# Fitting a helical minibinder to a DUF309 protein

The site on this bacterial DUF309 domain-containing protein mixes greasy side chains with acidic, basic and neutral polar ones. A binder has to cover the hydrophobic surface without stranding the polar groups beside it. All structures and binding effects here are computed estimates that only experiments could confirm.

Target: MADYDPRYLAGVRLFNEEAFFEAHEVWEGLWLETSGEAKRFYQGLIQAAVCLLHLSNRNYRGAARLYHSARQYMQAYGRHYLGLDIEEFWRKMEATCRPYLESKQPPAEEPAVYPQISLHPEPVSWPAPETFLPGEEES

Starting binder: SLEYYRRGRRILRAMKRAGYDPNNPRHRRLKRKVKRYIREMKARIAAGEEVSEEDEDELEMLEADYDAVYGGQVDLEDLADDD

Here is the predicted structure of the unmutated complex.
């Protein structure tokens, strides 16, 4: 009975593929059309994706700002929301980001591991992400 | 107000479609225009202008979107803006 919005799921797939720019695009489309409770949760996810995009491009000043803002948006939802364990997600985000954001001399190599999102309950099916990607900026 | 957010988002969407080219003077001008919108809104808030929670969220999203399009590349203009 995992009836998630298809754009939410597509963004999760892209995020797990480390396609952070694309994840932010899909989730932004969802965010623009959301007027209810979930809007700020999607905003947090979008900012987390852009944080990791910055990290992968060695822009640590931008990554740090987005890290903290994204965390604040998502922690407002408690531990579990839309199938995501938010505490687990942020533990993984912290493990990936802290060596780069809190160090005067961050590692030269990009992170060995980026966070992976698992949803519980598991979705019945996963959409093809390209359905919600490029050339379609409308929501 | 909301008008700046819409203009900024429109510019960023167009830049996503075209691909930002730092050697293209028009692309650099549009980048500076969006950054100026963000800076002006932040300055108004810092000066005490009352803004709704929704407007603050919109500004944060515009900033994140700017970062997604431009912030993966560091250039001299970005370094100068720290001042």
């Amino acid at each position: 009975m995992a009836d998630y919005d298809p754009r939410y799921l597509a963004g999760v797939r892209l995020f797990n593929e480390e396609a952070f720019f694309e994840a932010h695009e899909v989730w932004e489309g969802l965010w623009l059309e959301t007027s209810g409770e979930a809007k700020r949760f999607y905003q947090g996810l979008i900012q987390a994706a852009v944080c990791l995009l910055h990290l992968s491009n060695r822009n640590y000043r931008g990554a740090a700002r987005l890290y903290h803002s994204a965390r604040q948006y998502m922690q407002a939802y408690g531990r579990h929301y839309l199938g995501l364990d938010i505490e687990e997600f942020w533990r993984k985000m912290e493990a990936t980001c802290r060596p780069y954001l809190e160090s005067k001399q961050p590692p030269a190599e990009e992170p060995a591991v980026y966070p992976q999102i698992s949803l519980h309950p598991e979705p019945v099916s996963w959409p093809a992400p390209e359905t919600f990607l490029p050339g379609e900026e409308e929501s | 107000s909301l008008e700046y957010y819409r203009r900024g988002r429109r510019i960023l969407r167009a830049m996503k479609r075209a691909g930002y080219d730092p050697n293209n003077p028009r692309h650099r001008r549009l980048k500076r225009k969006v950054k100026r919108y963000i800076r002006e809104m932040k300055a108004r808030i810092a000066a005490g202008e009352e803004v709704s929670e929704e407007d603050e969220d919109e500004l944060e999203m515009l900033e994140a979107d700017y970062d997604a399009v431009y912030g993966g590349q560091v250039d001299l203009e970005d370094l100068a803006d720290d001042d």

The 83-residue binder met the target mainly through its helices 1 and 3. Each round was compared with the baseline, meaning the best design up to that point.

## Round 1: R17W

Binder R17, in helix 1, had no lasting contact with the target. With tryptophan there, the modelled interface deteriorated, and the change was dropped. The ring only grazed target E137, so it probably added exposed hydrophobic surface for little return.

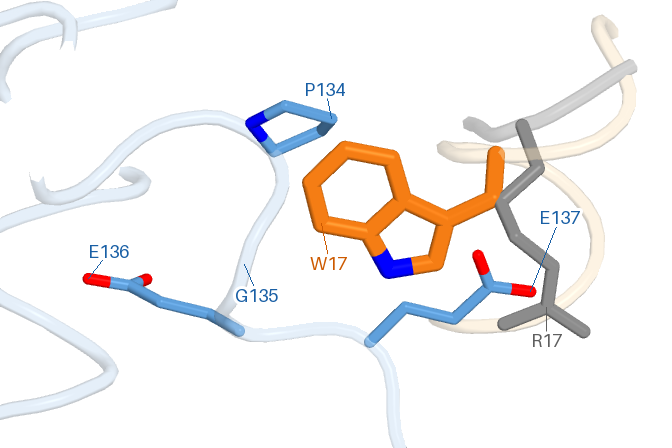
R17W near target P134 to E137, with the old side chain gray, the new one orange and target residues blue. Throughout, dashed lines are the polar contacts of just the one model drawn; some don't hold up in repeat predictions, and the text doesn't count them.

## Round 2: K16H + E60F

In helix 1, binder K16 lay against target F21, hydrogen-bonded to H24 and formed a salt bridge with E28. In helix 3, binder E60 hydrogen-bonded to target S69. The pair came out behind in the prediction and was discarded.

Histidine kept only the F21 contact, while phenylalanine settled against target Q47, L66 and S69. The lost polar bonds may have outweighed the new packing, but neither change could be blamed individually.

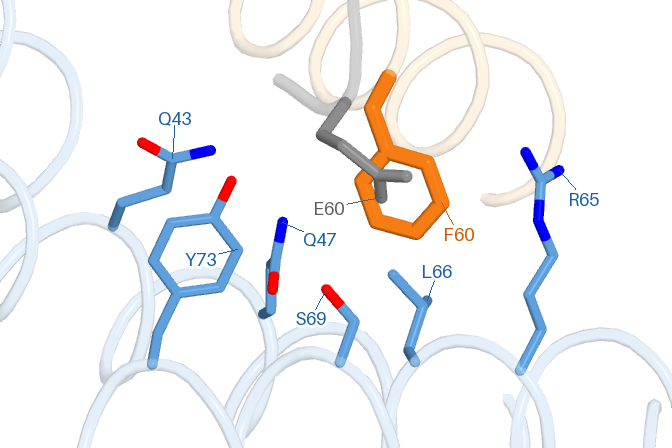
E60F among target Q47, R65, L66 and S69.

## Round 3: E63D + A64I

Both positions sit in helix 3. Binder E63 leaned on target R65 and formed a salt bridge with it, while binder A64 scarcely reached target Q47, V50, R65 and L66. The modelled interface improved, and this became the baseline.

Aspartate preserved the salt bridge, and isoleucine fitted against target Q47, V50 and L66. Filling space that alanine had left open is a plausible explanation, although the changes were not separated. Elsewhere, binder Y5 engaged target E28, W31 and L32, and binder K16 lost its bonds to target H24 and E28.

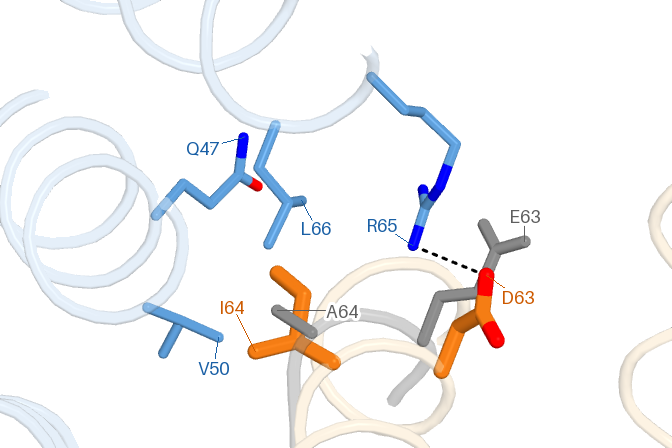
A64I and E63D beside target Q47, V50, R65 and L66.

## Round 4: D57L + A68Y

In helix 3, binder D57 made a salt bridge with target R40, a backbone hydrogen bond with Q43 and a hydrogen bond with Y73. Further along, binder A68 rested on target F21. The combination was computed to be strongly unfavorable and was rejected.

Leucine still touched target Q43 and Y73, but the polar bonds were gone. Tyrosine reached target F21 and L53. Leucine may have suited its polar surroundings poorly, or the ring may have been too bulky for alanine's place.

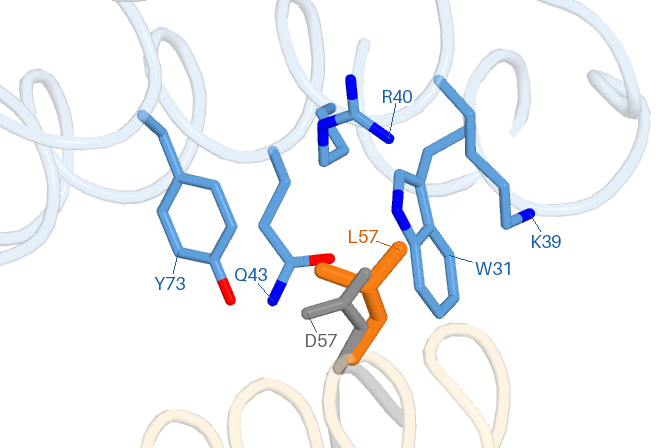
D57L near target R40, Q43 and Y73.

## Round 5: R9I + E60D

Binder R9, in helix 1, lay along target E28 in a salt bridge, and binder E60 now paired with target R65. These changes were predicted to impair binding, so the baseline stood.

Isoleucine hardly reached target E28, and aspartate only brushed target Q43 and Y73. Both salt bridges disappeared, suggesting that reach mattered as well as charge, since D60 was still acidic.

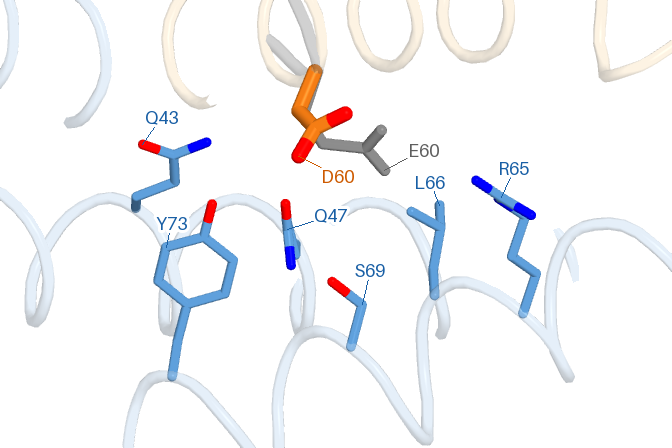
E60D near target Q43, R65 and Y73.

## Round 6: D57T + D63E

Binder D57 still bonded to target R40, Q43 and Y73, and binder D63 paired with target R65. This design came out far behind in the prediction and was set aside.

Threonine sat against target W31, while E63 found no stable partner. Binder E60 also lost its bridge to target R65. The combined loss of salt bridges may have contributed, without showing that any one was essential.

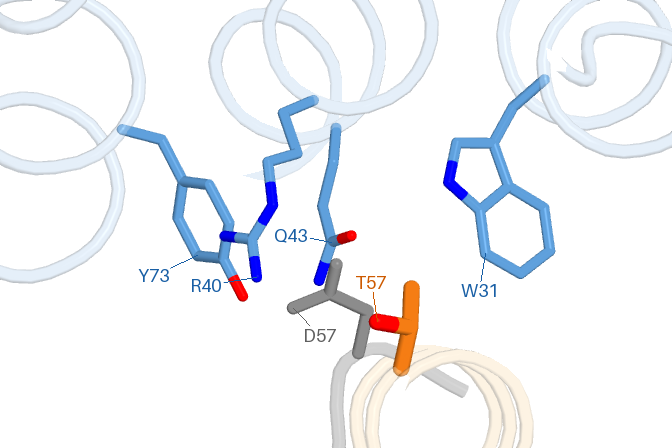
D57T with target W31, R40, Q43 and Y73.

## Round 7: K16M + M61F

Binder K16 touched target F21, and binder M61, in helix 3, nestled among target E28, W31, Q43 and I46. The modelled interface deteriorated sharply, and neither change was kept.

M16 lost contact with the target, while F61 retained W31, Q43 and I46. The binder also moved, and its Y5 came away from the target. A rigid ring may not fit where flexible methionine did, though the change at 16 could share the blame.

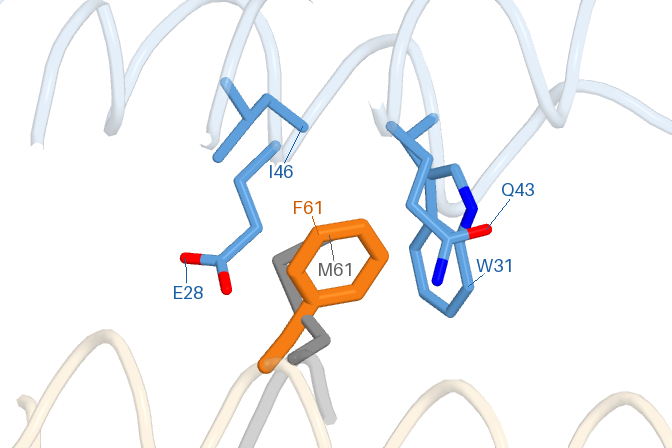
M61F among target E28, W31, Q43 and I46.

## Round 8: L2E + R6E + R17F + E60F

In helix 1, binder L2 and R6 skimmed target L32, and binder R17 skimmed target E136. Binder E60 held its salt bridge with target R65. The set was computed to be highly unfavorable and was dropped.

Neither new glutamate engaged the target, F17 only grazed target G135, and F60 lay against target W31, Q43 and Q47. Binder Y5 lost its contacts again. Making helix 1 more negative near an acidic target patch may have hurt, as may removing E60.

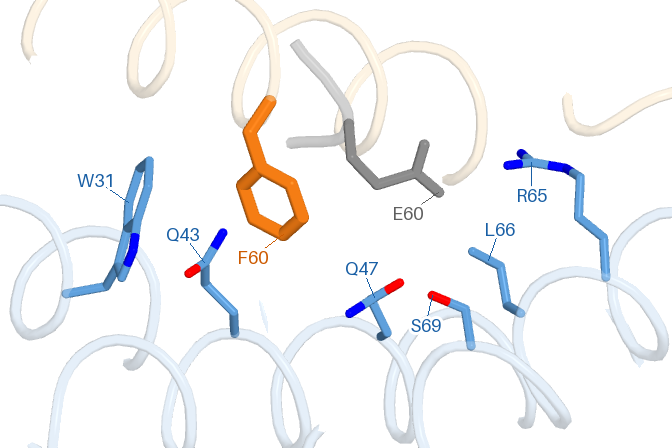
E60F near target W31, Q43, Q47 and R65.

## Round 9: K16H

On this baseline, binder K16 merely rested against target F21. Histidine was predicted to improve binding and was carried forward.

H16 kept the F21 contact, and a ring may suit that aromatic neighbor better than a flexible lysine. Binder R9 gained a hydrogen bond to the backbone of target E25, and binder E60 gained hydrogen bonds to target Q43 and Y73. The result casts suspicion on E60F in round 2, although lysine had more bonds to lose back then.

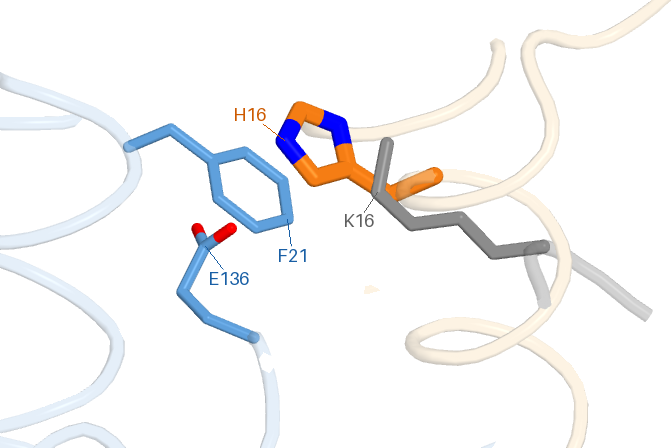
K16H beside target F21 and E136.

## Round 10: L12A

Binder L12, in helix 1, made no consistent target contact. Alanine came out behind in the prediction, so leucine stayed.

A12 made no contact either, yet binder R9 and E60 lost their newly gained hydrogen bonds. Direct contacts do not explain this, but leucine may support the binder's own fold.

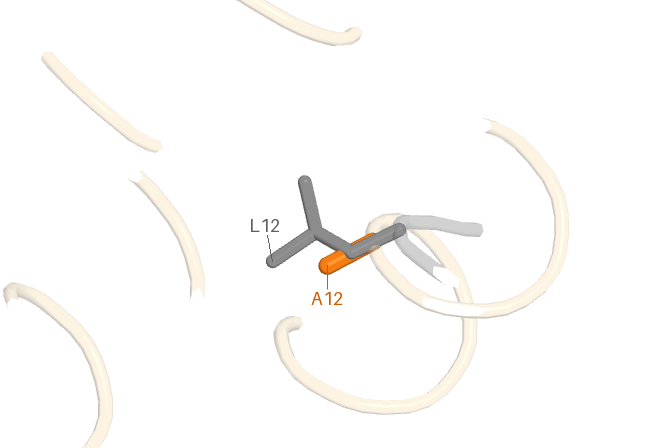
L12A, with no target residue close enough to be drawn.

## Round 11: D67N + V69I

Near the end of helix 3, binder D67 formed a salt bridge with target R65, and binder V69 touched target F21. The pair was computed to be unfavorable and was not adopted.

N67 stayed only loosely near target H54 and R65, while I69 kept the F21 contact. The binder changed position, and its Y5 lost target E28 and L32. Neutralizing the aspartate is a likely cost, though isoleucine's extra bulk could also matter.

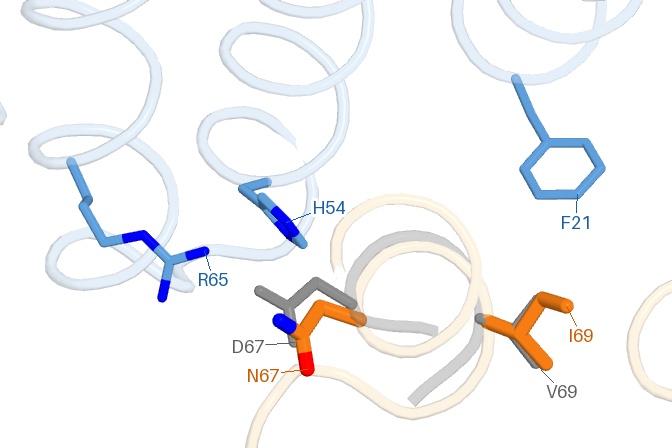
D67N and V69I with target F21, H54 and R65.

## Round 12: R13H + M61V

Binder R13, in helix 1, made a salt bridge with target E25, and binder M61 touched target E28, W31, Q43 and I46. These substitutions were predicted to impair binding severely, leaving the baseline unchanged.

Histidine lay against target E25 with a hydrogen bond in place of the salt bridge. Valine no longer reached target I46. Both replacements were probably too short to do the original jobs.

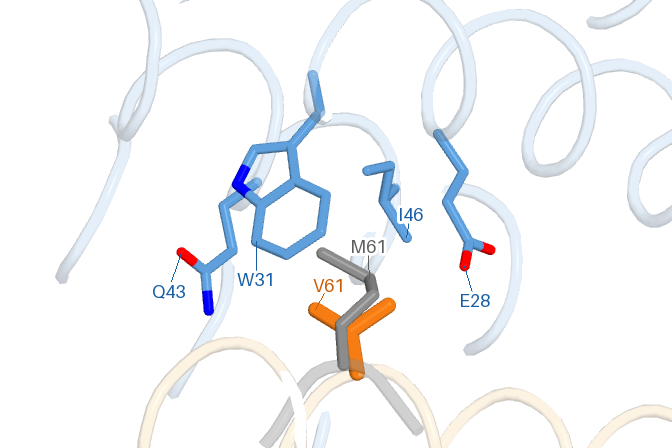
M61V among target E28, W31, Q43 and I46.

## Round 13: R13E + E53R

Binder R13 paired with target E25, while binder E53, in helix 3, had only slight contact with target R40. The modelled interface deteriorated, and both reversals were discarded.

E13 scarcely met target E25, and R53 pressed against target R40. Each change put like charges near one another, so repulsion and the lost salt bridge are reasonable explanations.

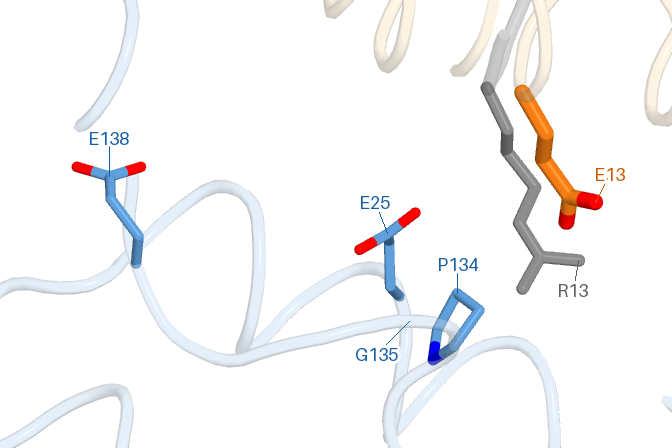
R13E near target E25, P134 and E138.

## Round 14: D57S + D63E + Q73R + L79D

Binder D57 formed a salt bridge with target R40, while binder D63 no longer had a regular partner. In the loop after helix 3, binder Q73 brushed target N59, and binder L79 had no lasting contact. The set came out ahead in the prediction and became the baseline.

S57 lightly touched target W31 and K39, and E63 and D79 stayed unengaged. Binder R73 lay against target R65 despite their matching charges. Binder D67 gained a hydrogen bond to target H54, while binder I64 lost target V50.

These contacts do not clearly explain the gain, and no single change can take credit. Still, the R40 bridge was dispensable here, so its loss alone is a weak explanation for rounds 4 and 6. Small, polar serine may have been easier to accommodate than leucine or threonine.

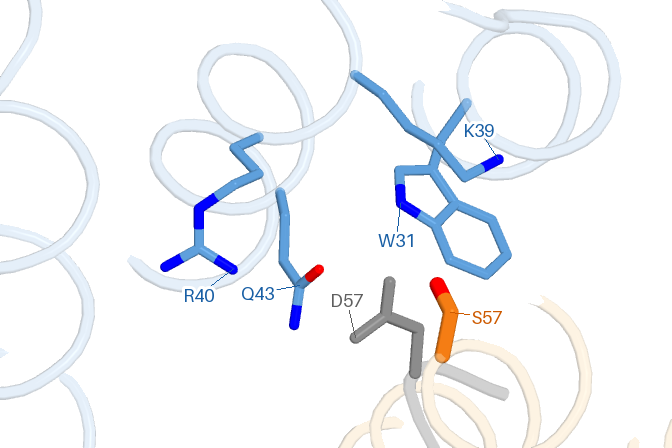
D57S near target W31, K39, R40 and Q43.

## Round 15: R13K + I64L

Binder R13 paired with target E25 and lay against P134, while binder I64 touched target Q47. Although chemically conservative, the changes were computed to be strongly unfavorable and were rejected.

Lysine only just reached target E25. Leucine touched target I46, Q47, V50 and L66, but binder D67 lost its bridge to target R65, and binder R9 lost its bond to the target E25 backbone. The broader packing apparently could not offset the polar losses.

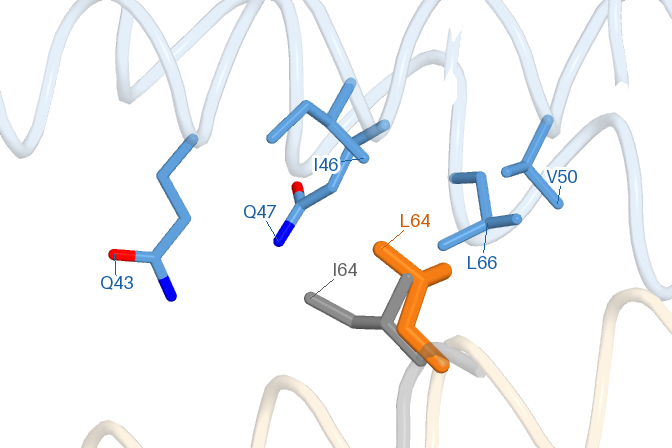
I64L among target I46, Q47, V50 and L66.

## Round 16: I64E

Binder I64 again started out against target Q47. With glutamate in its place, the modelled interface deteriorated greatly, so isoleucine was retained.

E64 formed a salt bridge with target R65 and touched L66. However, binder A68 lost target F21 and V50, and binder D67 lost its hydrogen bond to target H54. A charge in this partly hydrophobic spot probably cost more than the bridge repaid and unsettled the neighboring helix turn.

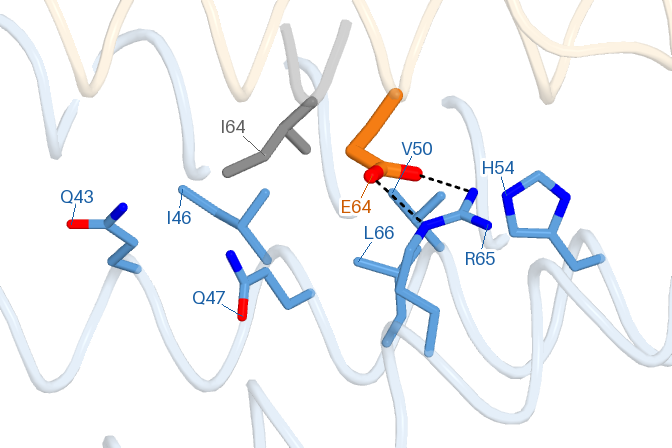
I64E near target Q47, V50, R65 and L66.

## The best design

The round 14 design was the overall best. It carried K16H + D57S + A64I + Q73R + L79D, with position 63 back at its original glutamate. It came out far ahead of the start in the prediction, and its interface was modelled with confidence.

Final binder: SLEYYRRGRRILRAMHRAGYDPNNPRHRRLKRKVKRYIREMKARIAAGEEVSEEDESELEMLEIDYDAVYGGRVDLEDDADDD

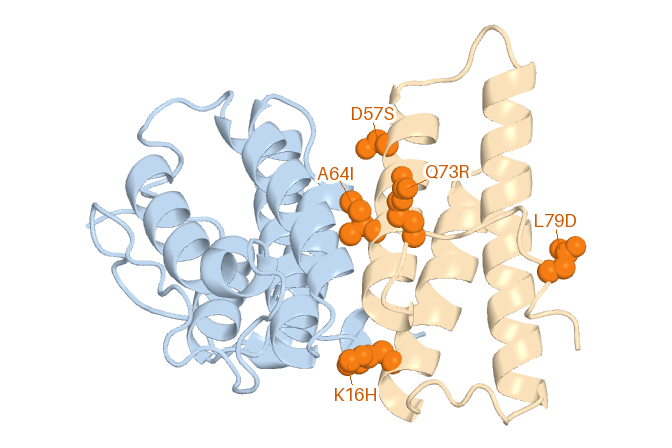
The final complex, with the target pale blue, the binder pale orange and side chains that differ from the start as orange spheres.

## What this target wants from a binder

On binder helix 3, the predictions favor a flexible methionine at 61, against target W31, Q43 and I46, and isoleucine at 64, beside target Q47. Around target F21 they favor histidine at binder position 16, with the compact A68 and V69 retained. Only positions 16 and 64 among these were tested by single changes.

The favored polar partners are arginines at binder positions 9 and 13 for target E28 and E25, glutamate at 60 for target Y73, and aspartate at 67 for target H54 and R65. This evidence came from combined changes. Binder Y5 (with target E28 and L32), D65 (with target H24) and G71 (with target N59) also contributed contacts but were never varied.

The predictions argue against a negative charge at binder position 64, tryptophan at 17 and trimming L12 to alanine. More tentatively, they disfavor aromatics at 60 and 61, shortening the charged side chains at 9, 13 and 60, and placing acids opposite the target's glutamates.